Biochemist: A tryptophan on one helix marks this site on our target, an N-acylglucosamine-6-phosphate 2-epimerase from a viral metagenome.

The target sequence, possibly a single domain: MVKVKNFENRLIVSCQDNEHWTIPMALVGGAAGVRLNGAENVAWCRNQYPMSVIIACHKMKQRDGSVSITPTSDTARRLHQAGANYVAFDARGPQDHVQAMLDALHSEGAQAVADVSSVEEGLAAWRCGADIVATTLAPFLCTEDIKALANTGIMVMAEGGIRTPWIARICLNAGAELVCVGSAITRPHVITRWFLDGIGDE

The starting minibinder: SDAEAVEEEYKERKIAVNLKLIKLAIDLLIDKVKKSSSPKKNEFYLQEFLDAVQVSLKRVKNPGNDDGLDDDEKERKRAFLRR

Predicted starting complex, target first:
């Protein structure tokens, strides 16, 4: 069994797009921590829940319409200063950028989550010193990728497309240390759509 | 065309990963039922299994369909297709 440091259990709840009410509900439900978007939400959560475990990112829309996650070390520093324990950033870029981000975070005592889309990106980020590798940017929930990362000793957080508790357990069995669940817990408008899809006339 | 080839790769990968998830869901159900003698717990496990399989089966049947994807999942699909 892979050791879980700093976390009381294996569930992180992503409250990135929702109003603050989802944060207390996730914590009352017993989540080991929350993933938040933006320094304001981080500061609010730290103030309300001084002992909470916070993974934070800052989502930014790029000129080509894509979304980046925590694009600069200044943004990352602001998240940590607001109260985040971990800062998550897009680790798909050049290895020198990934290294510079990790160096900046570690120099101020922050821990880092590398958001990646592939095993190769995860291995590279881990070699640069990432504390957690998260499958946040992967286009598929691929258990073989989770297994490949975990078999190298990487601390893996499975994130993206985890829609049910059964699937979350499968990710853990594949070797993820943590699962991070968003829409299935914190986006009731998405969940409402899933129910409507399921009860439709077929 | 190159765009059509990437879209077909996306669909093939989505089918493959979801078929694997169905297999793993079956394996998990078998494991849970072997460890439990409680009919009530086994009913709960079966319902959880069926929910997981239903999600994955829809993705196998229509791998190009965006129904049920949240905004983050749609962005990840677009990022894949831009390759």

How do they meet?

Structural biologist: Binder helices 1 and 2 surround that tryptophan, Trp166, while a loop and helix 3 reach the neighbouring target loops. Every structure and outcome here is computed, not measured. Each round alters the template, our best binder so far, and is compared with it.

Biochemist: Start with K20P plus D72E. Better, worse or a tie?

Structural biologist: Far worse, by prediction, with no reliable bound arrangement. Binder Lys20 in helix 1 forms a salt bridge with target Glu144. Binder Asp72 in helix 3 pairs with target Lys59 and Arg187, close to the like-charged target Asp17. Proline removes a charge and probably disrupts the helix, but the longer glutamate could also fit badly.

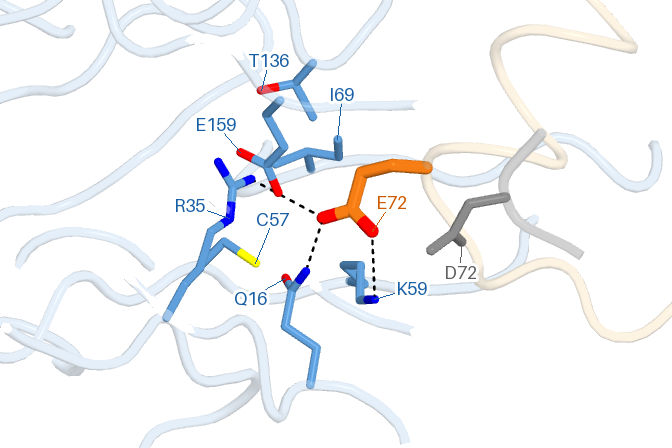
D72E among target residues including Arg35, Lys59 and Glu159, with the old side chain gray, the new one orange and the target's residues blue. In every panel, a dashed line is a polar contact in that particular model; the discussion ignores those that don't recur across predictions.

Biochemist: With E48G, is binding tightened or loosened?

Structural biologist: Seemingly neither, in the model, so the template stays. Binder Glu48 in helix 2 rests against target Pro165 and Trp166, whereas glycine only grazes Trp166. That packing appears dispensable.

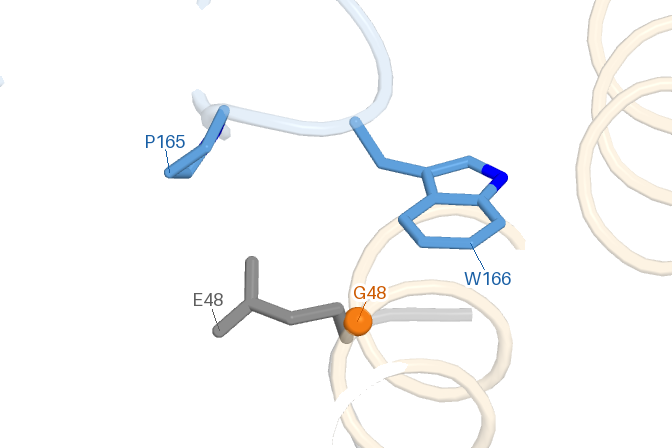
E48G beside target Pro165 and Trp166.

Biochemist: Could A52I with F80M weaken the interaction?

Structural biologist: Yes, it is predicted to weaken greatly, leaving no convincing complex. Binder Ala52 in helix 2 sits against target Trp166 and Ile167, and binder Phe80 in helix 3 against target Pro139 and Phe140. Branched isoleucine may crowd the first spot, or methionine may poorly replace a flat ring at the second.

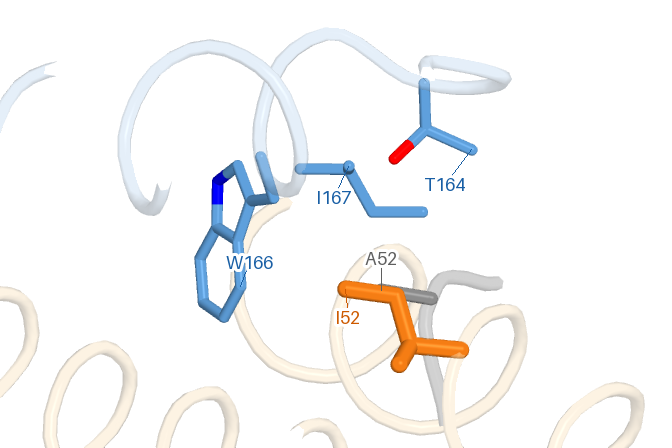
A52I with target Thr164, Trp166 and Ile167.

Biochemist: How would you tag L21P?

Structural biologist: Far worse, as modelled. Binder Leu21 lies against target Leu141 and Ile167, and the variant finds no dependable placement. Proline offers less hydrophobic reach and lacks the backbone NH that helix 1 needs, so packing and helix probably both suffer.

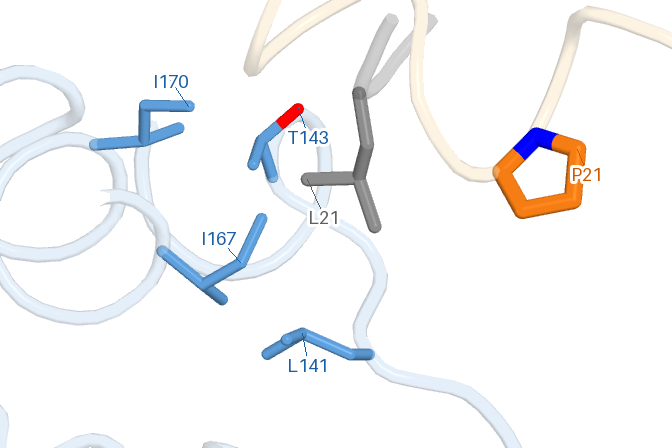
L21P laid onto the earlier design's pose, with target Leu141, Thr143, Ile167 and Ile170.

Biochemist: Do K14R and R82L tighten or loosen binding?

Structural biologist: Neither, by the look of the prediction, and neither is kept. At binder position 14 in helix 1, arginine leans on target Phe140 as lysine does, plausibly because both have long hydrocarbon stems. Binder Arg82 in helix 3 only brushes target Ser66, and leucine there makes no lasting contact.

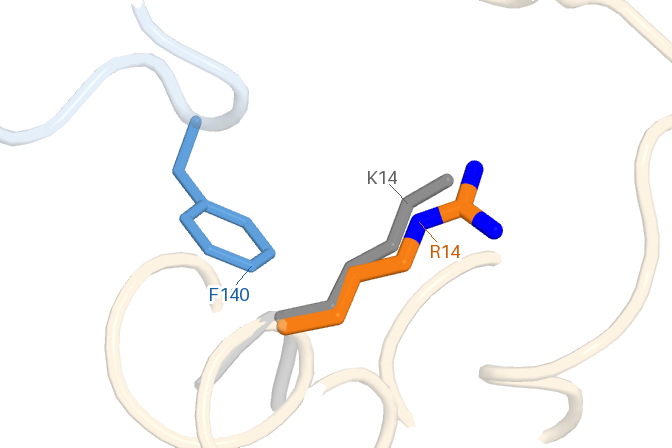
K14R against target Phe140.

Biochemist: Could K20Q with A25L weaken binding?

Structural biologist: Unlikely; the prediction is that they strengthen it, and both enter the template. In helix 1, binder Gln20 hydrogen-bonds to target Glu144 in place of the salt bridge. Leu25 trades alanine's backbone hydrogen bond to target Trp166 for packing against Trp166 and Ile170, while binder Ala52 loses touch with Trp166. Fuller hydrophobic coverage could explain the gain, but the replacements arrive together, so neither can claim it alone.

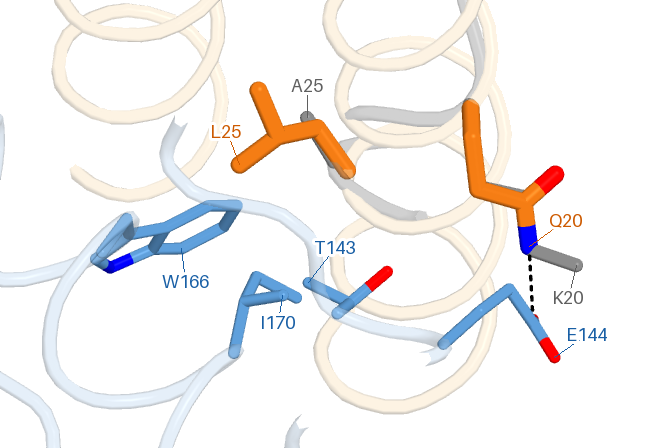
A25L and K20Q with target Thr143, Glu144, Trp166 and Ile170.

Biochemist: What tag goes on A52D plus K61M?

Structural biologist: A predicted tie, so the template stands. Binder position 52 gives up packing on target Ile167, but aspartate touches and hydrogen-bonds to target Thr164, which may compensate. Binder Lys61 in helix 2 grazes target Glu202, and methionine has no stable partner. Elsewhere, binder Glu48 gains a hydrogen bond to target Trp166, and binder Phe80 leaves target Phe140.

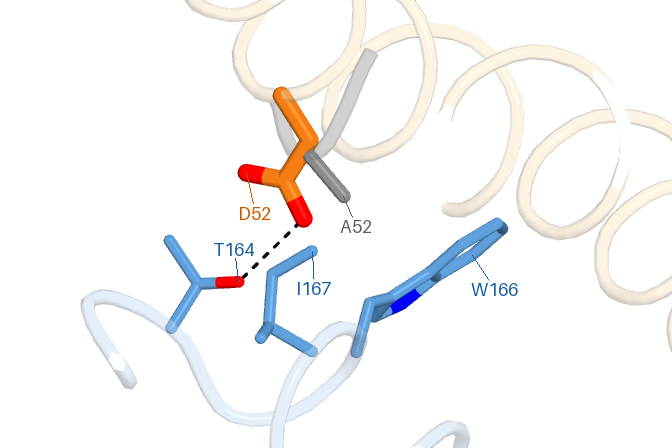
A52D near target Thr164, Trp166 and Ile167.

Biochemist: With L28D and E73L, is the hold tighter or looser?

Structural biologist: Much looser, the model suggests, with no credible docking. Binder Leu28 in helix 1 covers target Trp166, Arg169 and Ile170, whereas binder Glu73 in helix 3 merely skims target Gly161 and Arg163. I suspect the cost of putting a carboxylate into largely hydrophobic packing, though this round cannot separate the two.

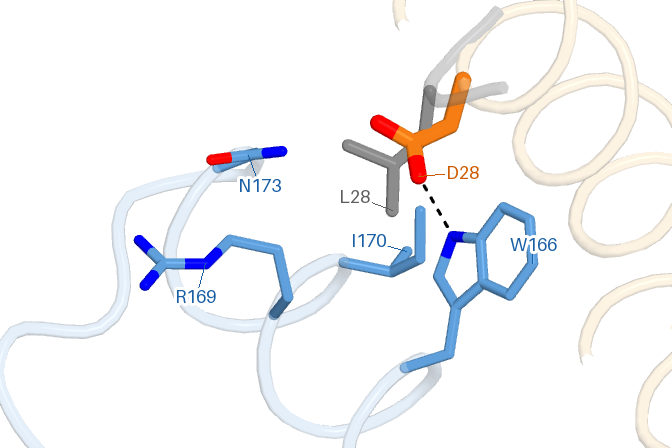
L28D with target Trp166, Arg169, Ile170 and Asn173.

Biochemist: Might Y10H with E75Y weaken the interaction?

Structural biologist: Yes, severely, according to the prediction, and no trustworthy pose remains. Binder Tyr10 in helix 1 contacts target Phe140, and binder Glu75 in helix 3 contacts target Ser66. Histidine makes the first contact more polar, while tyrosine may be too bulky for the second. Either could be responsible.

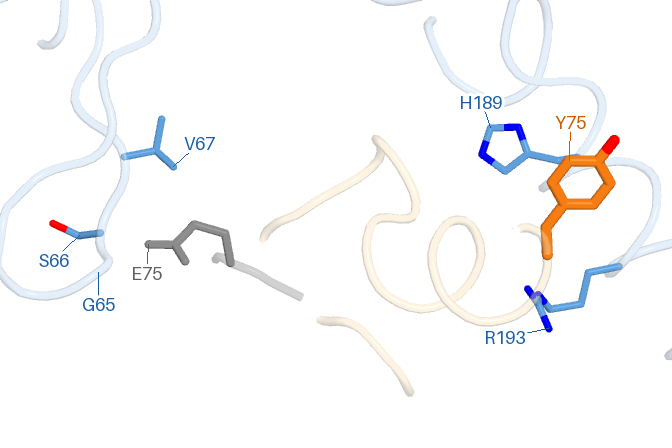
E75Y laid onto the earlier design's pose, near target Gly65, Ser66 and Val67.

Biochemist: Better, worse or tied for Y10V plus R76I?

Structural biologist: Worse, as computed. Binder Val10 still reaches target Phe140. In helix 3, binder Arg76 hydrogen-bonds to the backbone of target Thr136 and lies on Leu137. Isoleucine loses that bond, packing on target Val67, Ile69 and Leu137 and making a backbone hydrogen bond to Arg92. The binder shifts, gaining contacts with target Ile170 and Gly161 but losing those with Leu141, Thr143 and Trp194. Arginine may help fix the pose, although Y10V could contribute.

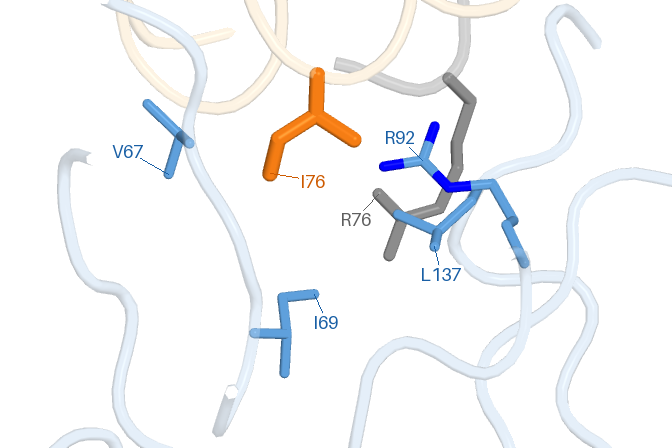
R76I, with the old binder laid onto the new pose, among target Val67, Ile69, Arg92 and Leu137.

Biochemist: Do V17A and K61L tighten or loosen things?

Structural biologist: They tighten binding, by the look of the model, and both join the template. Binder Ala17 in helix 1 keeps valine's contacts with target Phe140 and Cys142, while Leu61 forms no persistent contact. Binder Tyr10, Gln20 and Leu21 gain packing on target Pro139, Glu144 and Ile167 respectively, though Leu21 leaves target Leu141 and binder Phe80 leaves Phe140. Alanine may let the helix settle more comfortably, but I cannot exclude a role for Leu61.

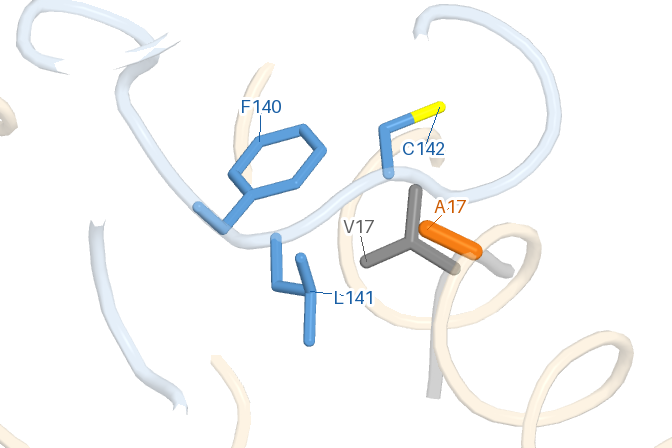
V17A beside target Phe140, Leu141 and Cys142.

Biochemist: Could A17D weaken the interaction?

Structural biologist: Yes, it likely weakens it a great deal, going by the prediction. Binder Asp17 keeps target Cys142 but loses Phe140. Packing by binder Tyr10, Gln20 and Arg59 on target Pro139, Glu144 and Gly161 also goes, although binder Phe80 regains Phe140. This is a lone replacement, and I infer that the nonpolar patch suits alanine or valine much better than a charge.

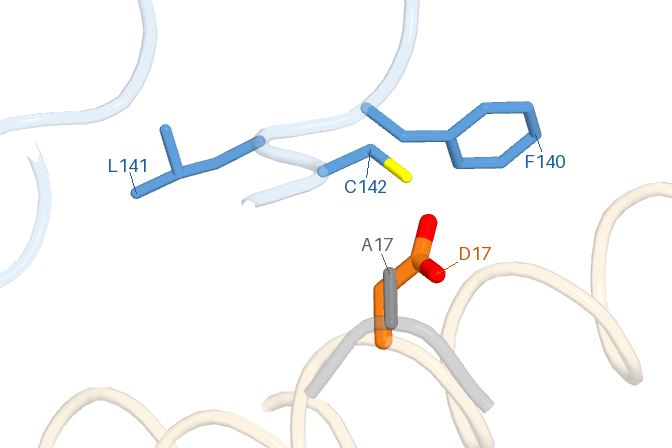
A17D beside target Phe140, Leu141 and Cys142.

Biochemist: Which tag fits L28V with E48Y?

Structural biologist: Far worse is the prediction, with no well-defined complex. Valine may be too short to span target Trp166, Arg169 and Ile170 as binder Leu28 does. Alternatively, tyrosine at binder position 48 may crowd Trp166, since tolerating glycine earlier says little about room for a ring.

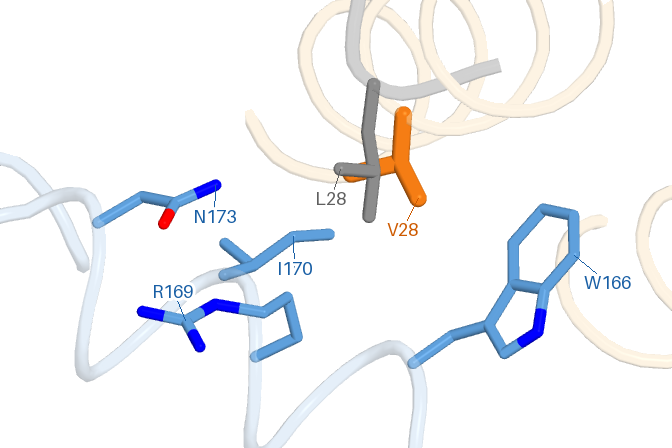
L28V with target Trp166, Arg169, Ile170 and Asn173.

Biochemist: With L29V and E73L, tightened or loosened?

Structural biologist: Loosened, in the model. Binder Val29 in helix 1 touches target Trp166 as leucine does, and binder Leu73 now packs on target Gly160. Binder Arg76 gains a salt bridge to target Glu159, while target Arg163 loses both its hydrogen bond to the backbone of binder Gly68 and its like-charged neighbour, binder Arg59. These mixed changes don't clearly explain the decline. Still, a pose survives with E73L here, which points toward L28D in their earlier pairing.

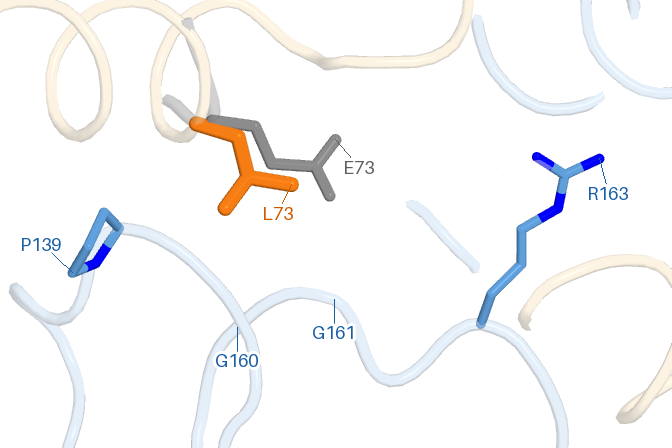
E73L near target Pro139, Gly160, Gly161 and Arg163.

Biochemist: Could G68F weaken binding?

Structural biologist: Unlikely; predicted binding stays similar, and the template keeps glycine. Binder Gly68, in the loop, makes backbone hydrogen bonds to target Arg163 and Trp194. Phenylalanine retains the first, drops the second and packs on target Asp197, perhaps an even exchange.

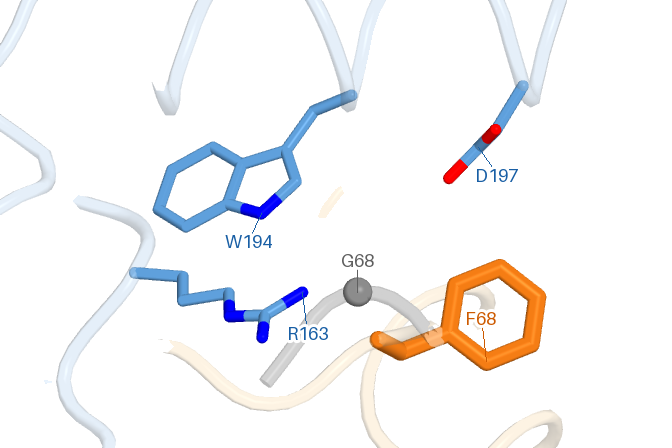
G68F with target Arg163, Trp194 and Asp197.

Biochemist: And how would you tag E43A?

Structural biologist: Better, by prediction, so it is carried forward. Neither glutamate nor alanine at binder position 43 makes sustained contact with the target, so the interface doesn't explain this. Alanine might stabilise helix 2, or removing a charge might help indirectly.

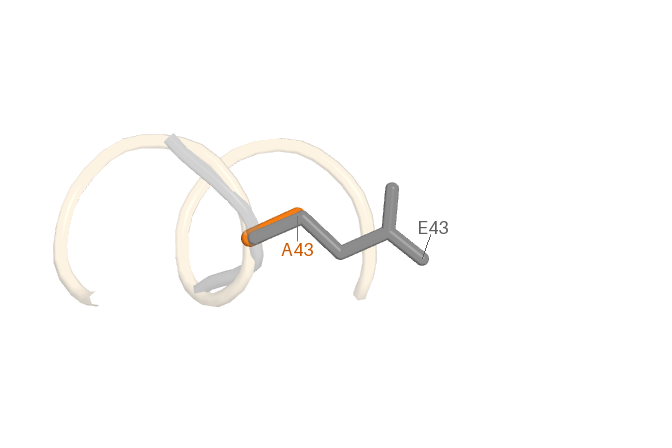
E43A, with no target residue close enough to be drawn.

Biochemist: Which design comes out best overall?

Structural biologist: This latest one, carrying V17A, K20Q, A25L, E43A and K61L. It is predicted to bind far better than the start, with a confidently modelled interface.

Its sequence: SDAEAVEEEYKERKIAANLQLIKLLIDLLIDKVKKSSSPKKNAFYLQEFLDAVQVSLKRVLNPGNDDGLDDDEKERKRAFLRR

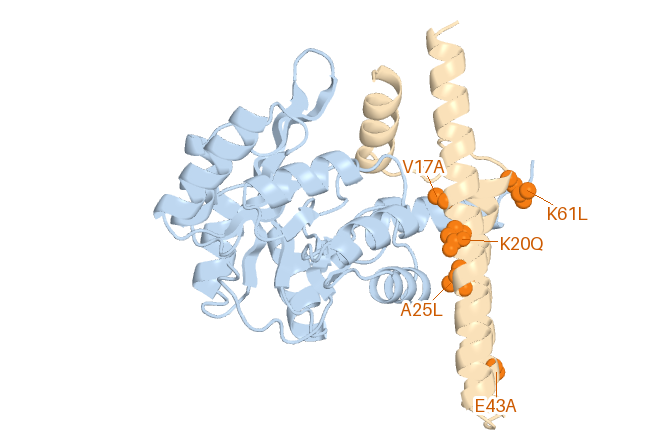
The whole final complex, with the target pale blue, the binder pale orange and side chains that differ from the start as orange spheres.

Biochemist: So what does this target want from a binder?

Structural biologist: The predictions favor a hydrophobic face on helix 1. Binder leucines 21, 24, 25, 28 and 29 together cover target Trp166, Ile167 and Ile170, with binder Lys32, Tyr45 and Phe49 also enclosing the tryptophan. Target Phe140 takes binder Tyr10, the long side chains at 13 and 14, and a small nonpolar residue at 17. Neutral glutamine serves at binder position 20, opposite target Glu144.

The favored design is more polar at its other end. Binder Asp70 and Asp72 pair with target Arg187, Asp72 also with target Lys59, and binder Glu75 and Arg76 hydrogen-bond to the target backbone at Val67 and Thr136.

The predictions argue most directly against proline at binder position 21 and aspartate at 17. Paired replacements also suggest caution with proline at 20, shortening or charging Leu28, branched bulk at 52, rings at 48 or 75, and giving up Tyr10 or Arg76.